Our target is ribonuclease HI from Bacillota.

Here is its sequence: MYSNWIGWFALILNVITIYADGGCRGNQNETNIGGWGAVLQYKGYQKELFEGVKNTTNNQMELTACIKALEAINTTDIPIEIYADSAYVVNGMNSWVAGWKKKGWRKGDGKKPENLDLWKRLDQLVLMQDSCKFLKVRGHSGDTYNELADQLANQAMDELVA

And here is the minibinder we start from: MATIEDLIKEMKEVEELVKTSEDKEEVLKKLFSYMIKFSAYSAELAKKKGSKGYPYRKKKAIELFWKLREAVLKEAKKFQ

Predicted complex (target, then binder):
Amino acid sequence: MYSNWIGWFALILNVITIYADGGCRGNQNETNIGGWGAVLQYKGYQKELFEGVKNTTNNQMELTACIKALEAINTTDIPIEIYADSAYVVNGMNSWVAGWKKKGWRKGDGKKPENLDLWKRLDQLVLMQDSCKFLKVRGHSGDTYNELADQLANQAMDELVA
Amino acid sequence: MATIEDLIKEMKEVEELVKTSEDKEEVLKKLFSYMIKFSAYSAELAKKKGSKGYPYRKKKAIELFWKLREAVLKEAKKFQ
């Protein structure tokens, strides 16, 4: 009983877990490339998503990873936790977006936020879900699945230039 | 069937027990009992989507889900 109760609890308390990462490779005076990677896990199943993108930024790739992961989810009633290695994404979704929306998608200085279209899309996807939490990477930077999301982003960039 | 307010109250008892008890069997029994009640409540709530009180009850059930999950994970860590 005791050694197996964690498995029973996991069956009852299932969530979709997403690990998302993105980044860019800059060449001097050339078009940069970026990539994003996402690992989606549910009930022991895993799905991996990635894509390379030209002329982008780290923040855009971090946002895009979360957007593309949520777009791959066909349900609205399963709780979702997203681990992003980006304070920009996590602080935005947990704090800044609510304030911007209250002011008509404006920052405190009256200017529109950077990457506004991506923020609006991410917010829309999150609002479609019963529950979606954004969390900083668990534990030390050696988290296996955040490392995999990073590797997928790098693979995407490698394939883009191949 | 427990009400949402019963579950909110009992969740506080669960959280306190996980925090303070060193009696593994006591904590496990409480967690099992609560999970059964919560699962039954959640199943019945899903049948009542669109009822007048549904938005409030759904919001609270989601909050309780995350609290219960955290309590289970915290207790599991003690046994590793």

Every structure and outcome here is a prediction, untested by experiment.

We begin with L68F, in the binder's third helix, and predicted binding is weaker. Leu68 rests against the target's Leu13, and so does the phenylalanine. Elsewhere, binder Glu75 gains a hydrogen bond to target Tyr2, but the binder's Met35 and Ala76 lose touch with the target's Leu13 and Ile6, respectively. The bulkier ring may unsettle its neighbours, so the starting sequence remains our working design.

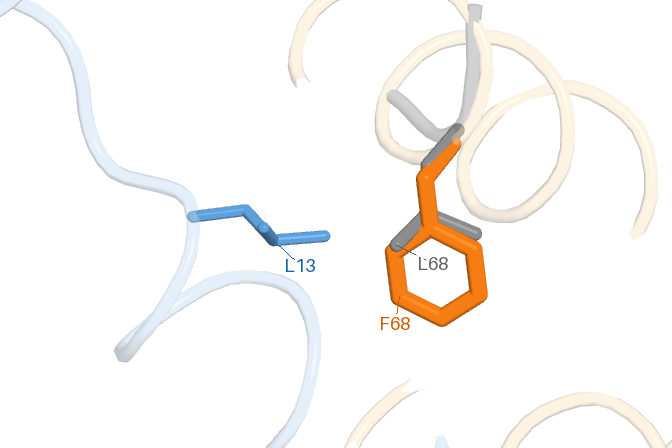
L68F beside target Leu13, with the old side chain in gray, the new one in orange and the target in blue. Throughout, dashed lines are the polar contacts of just the one model drawn; the text goes by what most predictions agree on, which may be fewer bonds.

The next mutant pairs V72H with F79Y, both in the third helix, and it ranks better. Val72 touches the target's Phe9 and Leu13; histidine keeps both and adds Ile6 and Ala10. The ring at binder position 79 moves from target Tyr2 to Ser3 and Ile6. Wider coverage of this target helix may explain the gain, though we cannot credit either swap alone. Both go into the working design.

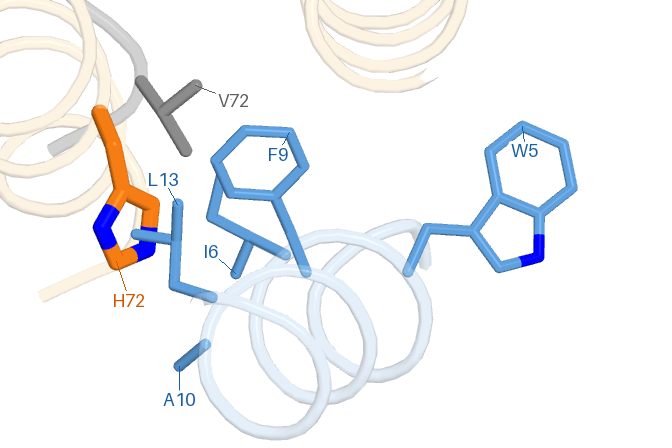
V72H among the target's Trp5, Ile6, Phe9, Ala10 and Leu13.

Now take Y79S, which is predicted to bind far worse. The tyrosine lies against the target's Ser3 and Ile6, and with serine in its place the binder has no reliable placement at all. Serine keeps a hydroxyl, but probably lacks the reach and surface that the ring provides.

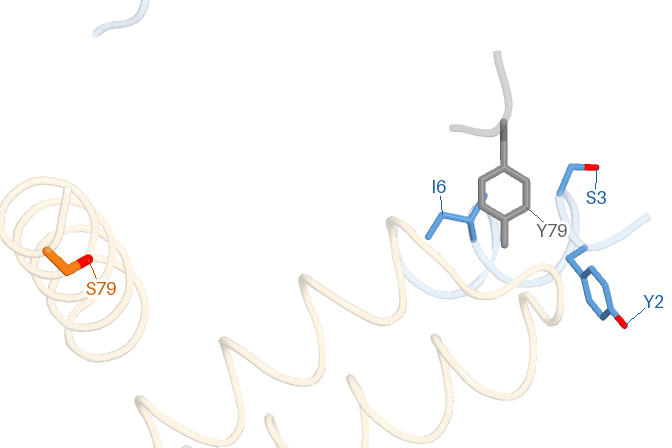
Y79S laid onto the working design's pose, near target Tyr2, Ser3 and Ile6.

What about M35W together with W66I? Predicted affinity is far lower. Met35, in the binder's second helix, sits against the target's Phe9 and Ile12. Trp66, in the third, spreads over target Val15, Pro79, Ile80, Glu81 and Lys133 and hydrogen bonds to Ser131. Isoleucine cannot make that side-chain bond, and tryptophan may crowd position 35, but no trustworthy complex emerges and we cannot divide the blame.

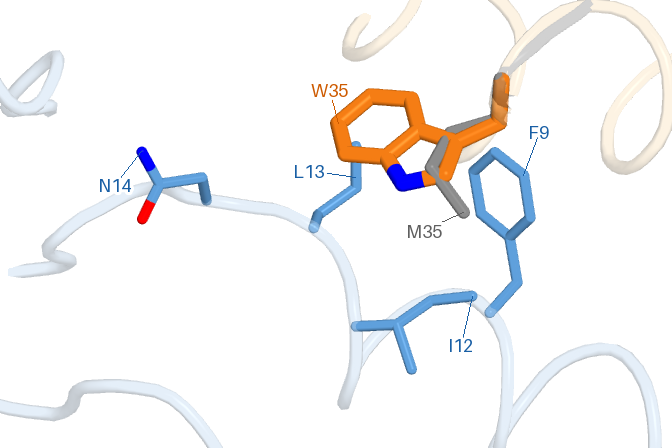
M35W overlaid on the working design, with target Phe9, Ile12, Leu13 and Asn14.

Combining L28Q and M35F in the second helix also ranks far worse. In the working design, Leu28 meets the target's Trp5 and Ile6, while Met35 meets its Phe9 and Ile12. The mutant's binding mode is uncertain. A polar amide may suit this greasy surface poorly, or a rigid ring may fail to fit where flexible methionine does.

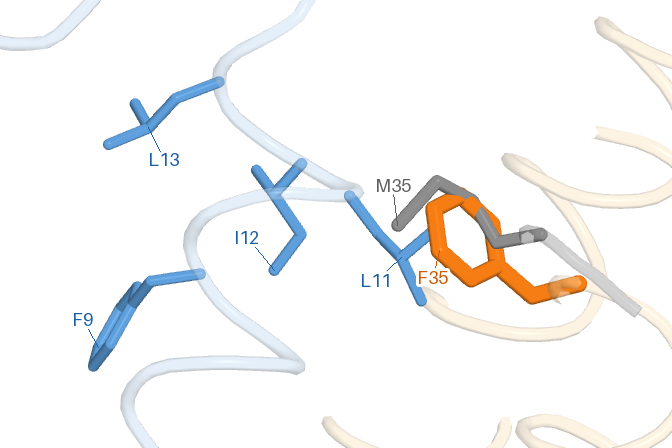
M35F with the target's Phe9, Leu11, Ile12 and Leu13.

Staying on that helix, we come to F32L, and predicted binding is stronger. Phe32 contacts the target's Trp8, Phe9 and Ile12, whereas leucine keeps only Trp8. Binder Leu68 also lets go of target Phe9, so the contacts alone do not explain the improvement. Perhaps a smaller hydrophobic side chain lets the helices settle together more comfortably. The working design now carries F32L along with V72H and F79Y.

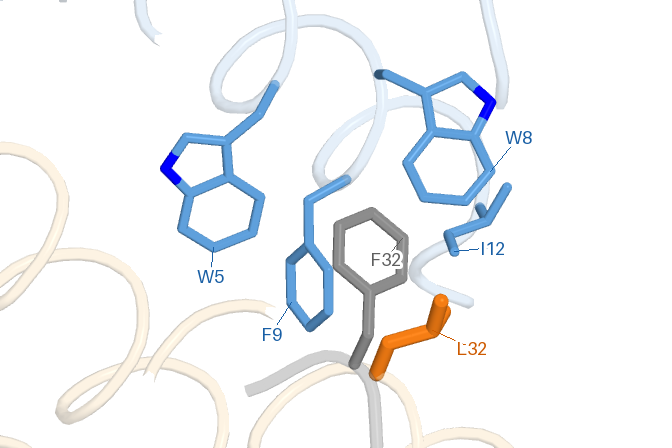
F32L facing target Trp5, Trp8, Phe9 and Ile12.

At the same position, L32R is far inferior by the score. The leucine's contact with target Trp8 disappears, and arginine only grazes Trp5 and Phe9. Binder His72 also loses target Ala10. Both phenylalanine and leucine are accommodated here, so the likely trouble is putting a charge against an aromatic patch with no partner to balance it.

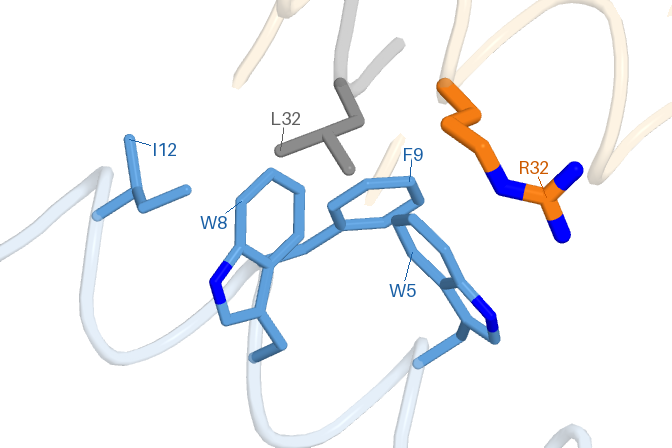
L32R alongside the target's Trp5, Trp8, Phe9 and Ile12.

We return to the end of the third helix with Y79K, and predicted affinity is much lower. In the current working design, Tyr79 nestles against the target's Tyr2, Trp5 and Ile6, and makes a hydrogen bond to Trp5. The lysine mutant cannot be placed with confidence. Lysine has length, but a flexible, charged chain is presumably a poor substitute for a flat ring among these residues.

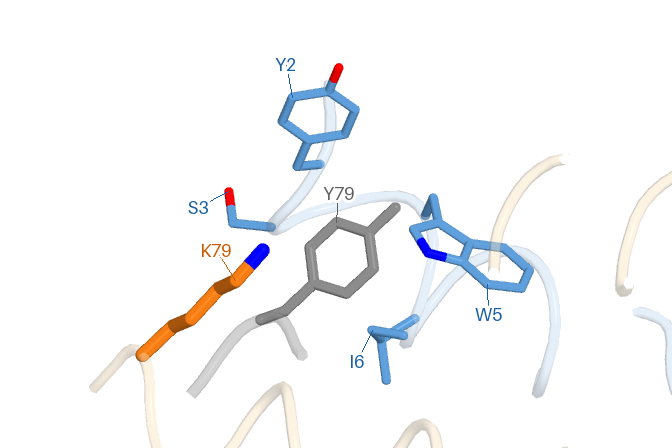
Y79K set onto the working design's pose, beside target Tyr2, Ser3, Trp5 and Ile6.

The mutant carrying R69Y and Q80R is predicted to bind much worse. Binder Arg69 forms a salt bridge with Glu81 on a target strand, while Gln80, at the binder's tip, has no lasting contact. We get no dependable picture of the new complex. Losing the charge pair is the natural suspect, although the second swap could contribute.

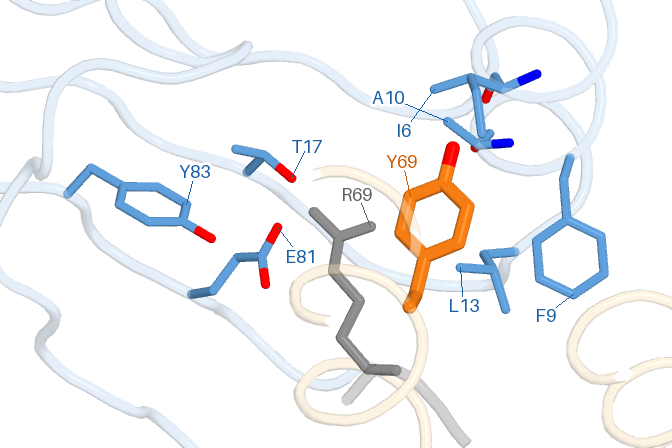
R69Y overlaid on the working design, with target residues including Leu13, Thr17, Glu81 and Tyr83.

Next is H72W, which ranks far worse. His72 now sits against the target's Trp5, Phe9 and Ala10. Tryptophan keeps Phe9 but trades the others for Ile6 and Leu13. Further away, binder Leu32 and Trp66 pick up contacts, while binder Phe65 loses target Asn14. The larger ring seems to rearrange the fit, and notice that new contacts need not mean a better prediction.

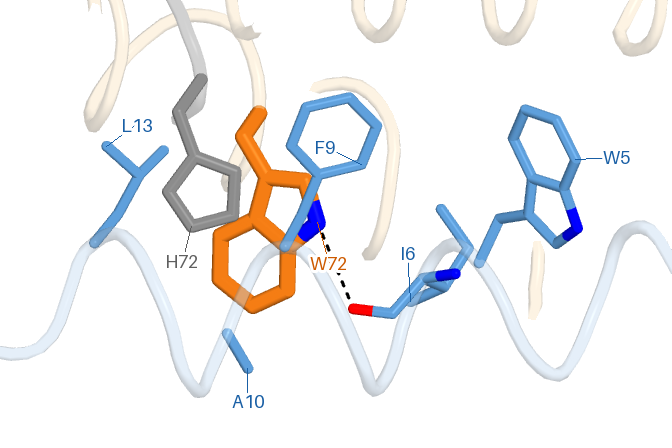
H72W surrounded by target Trp5, Ile6, Phe9, Ala10 and Leu13.

With L32E and Y79Q together, predicted binding is far weaker. These swaps remove the leucine that touches target Trp8 and the tyrosine that hydrogen bonds to target Trp5, and no convincing bound arrangement remains. Either could be responsible, since we have already seen a charge at 32 and the loss of the ring at 79 each fare badly alone.

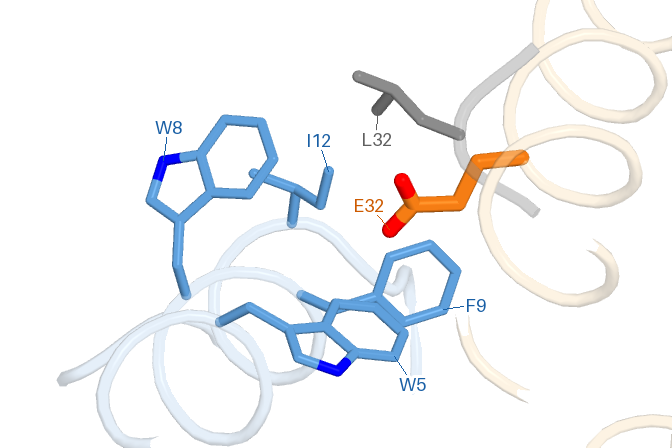
L32E placed on the working design's pose, near target Trp5, Trp8, Phe9 and Ile12.

Now consider R69K with L73M: this mutant is far inferior by the score. Lysine preserves the salt bridge to target Glu81 and also lies against that residue. Leu73 only brushes target Tyr83, and methionine finds no steady partner. Binder Leu68 loses its contact with target Leu13. These modest changes hardly explain so large a drop, but they show that keeping the charge pair does not guarantee the outcome.

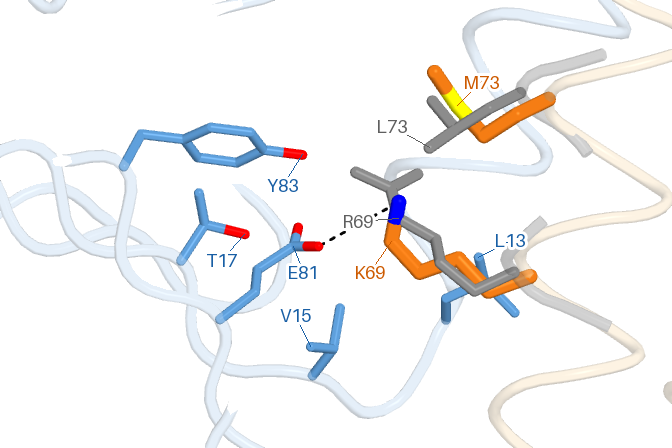
R69K and L73M with the target's Leu13, Val15, Thr17, Glu81 and Tyr83.

Pairing F65I with R69Y gives much lower predicted affinity. Binder Phe65 lies across the target's loop residues Leu13, Asn14, Val15 and Pro79, and binder Arg69 supplies the salt bridge to Glu81. Where the mutant would sit is unclear. Isoleucine may cover those loops less well, but R69Y has appeared in another poor mutant, so we cannot single out position 65.

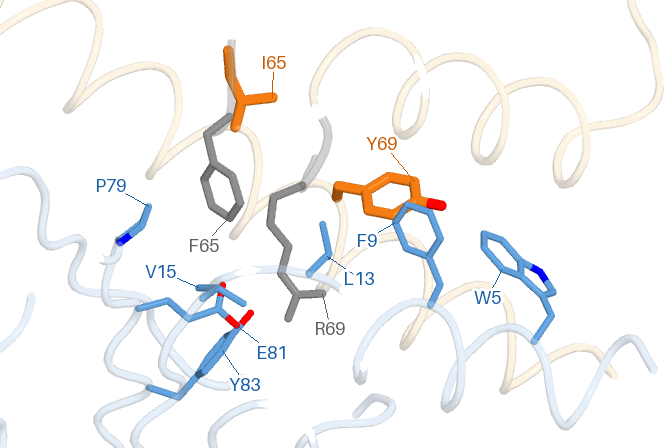
F65I and R69Y laid onto the working design's pose, with target residues including Leu13, Val15, Pro79 and Glu81.

Then comes F65Y with H72W, and it is predicted to bind far worse. Tyr65 exchanges target Asn14 for Phe9 and hydrogen bonds to Glu81. Trp72 touches the target's Trp5, Trp8 and Phe9 and hydrogen bonds to the Trp5 backbone. The whole binder shifts, and its Leu31, Leu32 and Trp66 lose target Phe9, Trp8 and Pro79, respectively. The new bonds apparently fail to repay the disturbed packing. Since H72W does badly alone, the effect of Tyr65 stays unresolved.

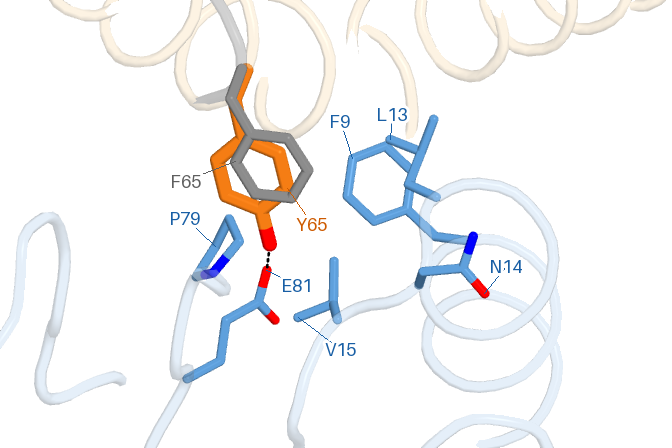
F65Y among target Phe9, Leu13, Asn14, Val15, Pro79 and Glu81.

The swap Y79F restores the starting residue at that position, and it ranks far worse than the working design. Phenylalanine keeps target Tyr2 but loses Trp5 and Ile6, along with the hydrogen bond to Trp5. Binder Leu28 and Leu32 both gain target Phe9, without rescuing the result. Only a hydroxyl has gone, which suggests that its hydrogen bond helps seat this end of the binder.

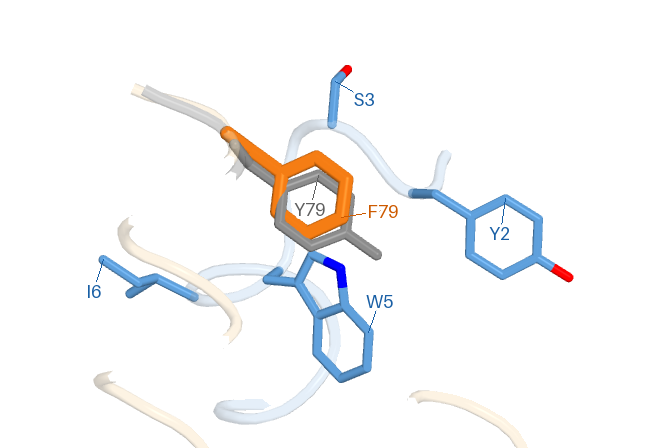
Y79F next to the target's Tyr2, Ser3, Trp5 and Ile6.

For L68R, predicted binding is much weaker. Leu68 makes a hydrophobic contact with target Leu13, and the arginine mutant yields no credible docking. Burying a charge there is probably costly. Recall that phenylalanine also lost ground at this position, so both size and nonpolar character seem to matter.

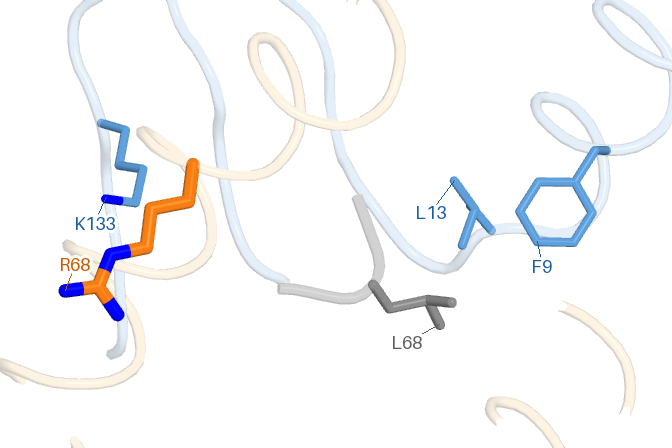
L68R overlaid on the working design, with target Phe9, Leu13 and Lys133.

Back in the second helix, L31A lowers predicted affinity. Leu31 reaches the target's Trp5 and Phe9, while alanine reaches only Phe9. New contacts appear elsewhere, including a salt bridge from binder Glu70 to target Arg138, but they seem not to make up for the thinner hydrophobic packing. We keep the leucine.

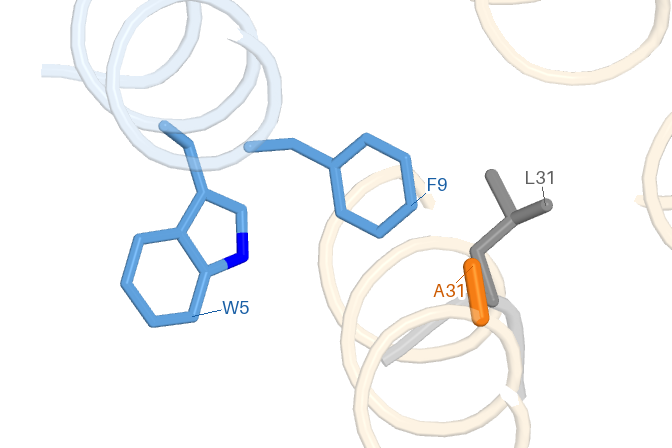
L31A opposite target Trp5 and Phe9.

That leaves the design with F32L, V72H and F79Y as the best overall. It ranks better than the start, and its interface is predicted with confidence.

Here is its sequence: MATIEDLIKEMKEVEELVKTSEDKEEVLKKLLSYMIKFSAYSAELAKKKGSKGYPYRKKKAIELFWKLREAHLKEAKKYQ

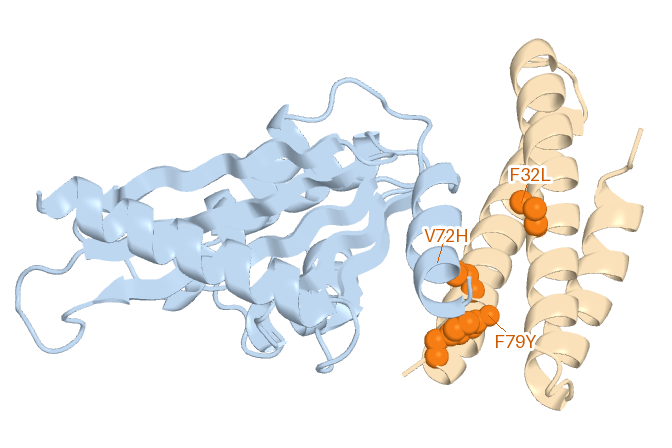
The whole final complex, with the target in pale blue, the binder in pale orange and the side chains that differ from the start as orange spheres.

So what does this target want from a binder? Along its helix from Tyr2 to Ile12, the predictions favor moderately sized hydrophobic side chains. The binder's second helix supplies Leu28 and Leu31 against target Trp5, Leu32 against Trp8, and Met35 against Phe9, Ile12 and Leu13. From the third helix, they favor leucine at 68 against target Leu13, the compact ring of histidine at 72 against Trp5, Phe9 and Ala10, and tyrosine at 79, where both the ring and the hydroxyl appear to count.

On the target's neighbouring loops and strands, the favored design keeps aromatic residues at 65 and 66, with Trp66 hydrogen bonding to target Ser131. It also pairs binder Arg69 with target Glu81, and binder Lys58 with target Asp130. The case here is less direct, because positions 65, 66 and 69, like 28 and 35, change only alongside other swaps, and Lys58 is never varied.

The predictions argue against charge at binder positions 32 and 68, against the larger rings of phenylalanine at 68 and tryptophan at 72, against trimming Leu31 to alanine, and against giving up Tyr79. Above all, they favor side chains sized to fit this largely hydrophobic surface, even where a bigger one would touch more of it.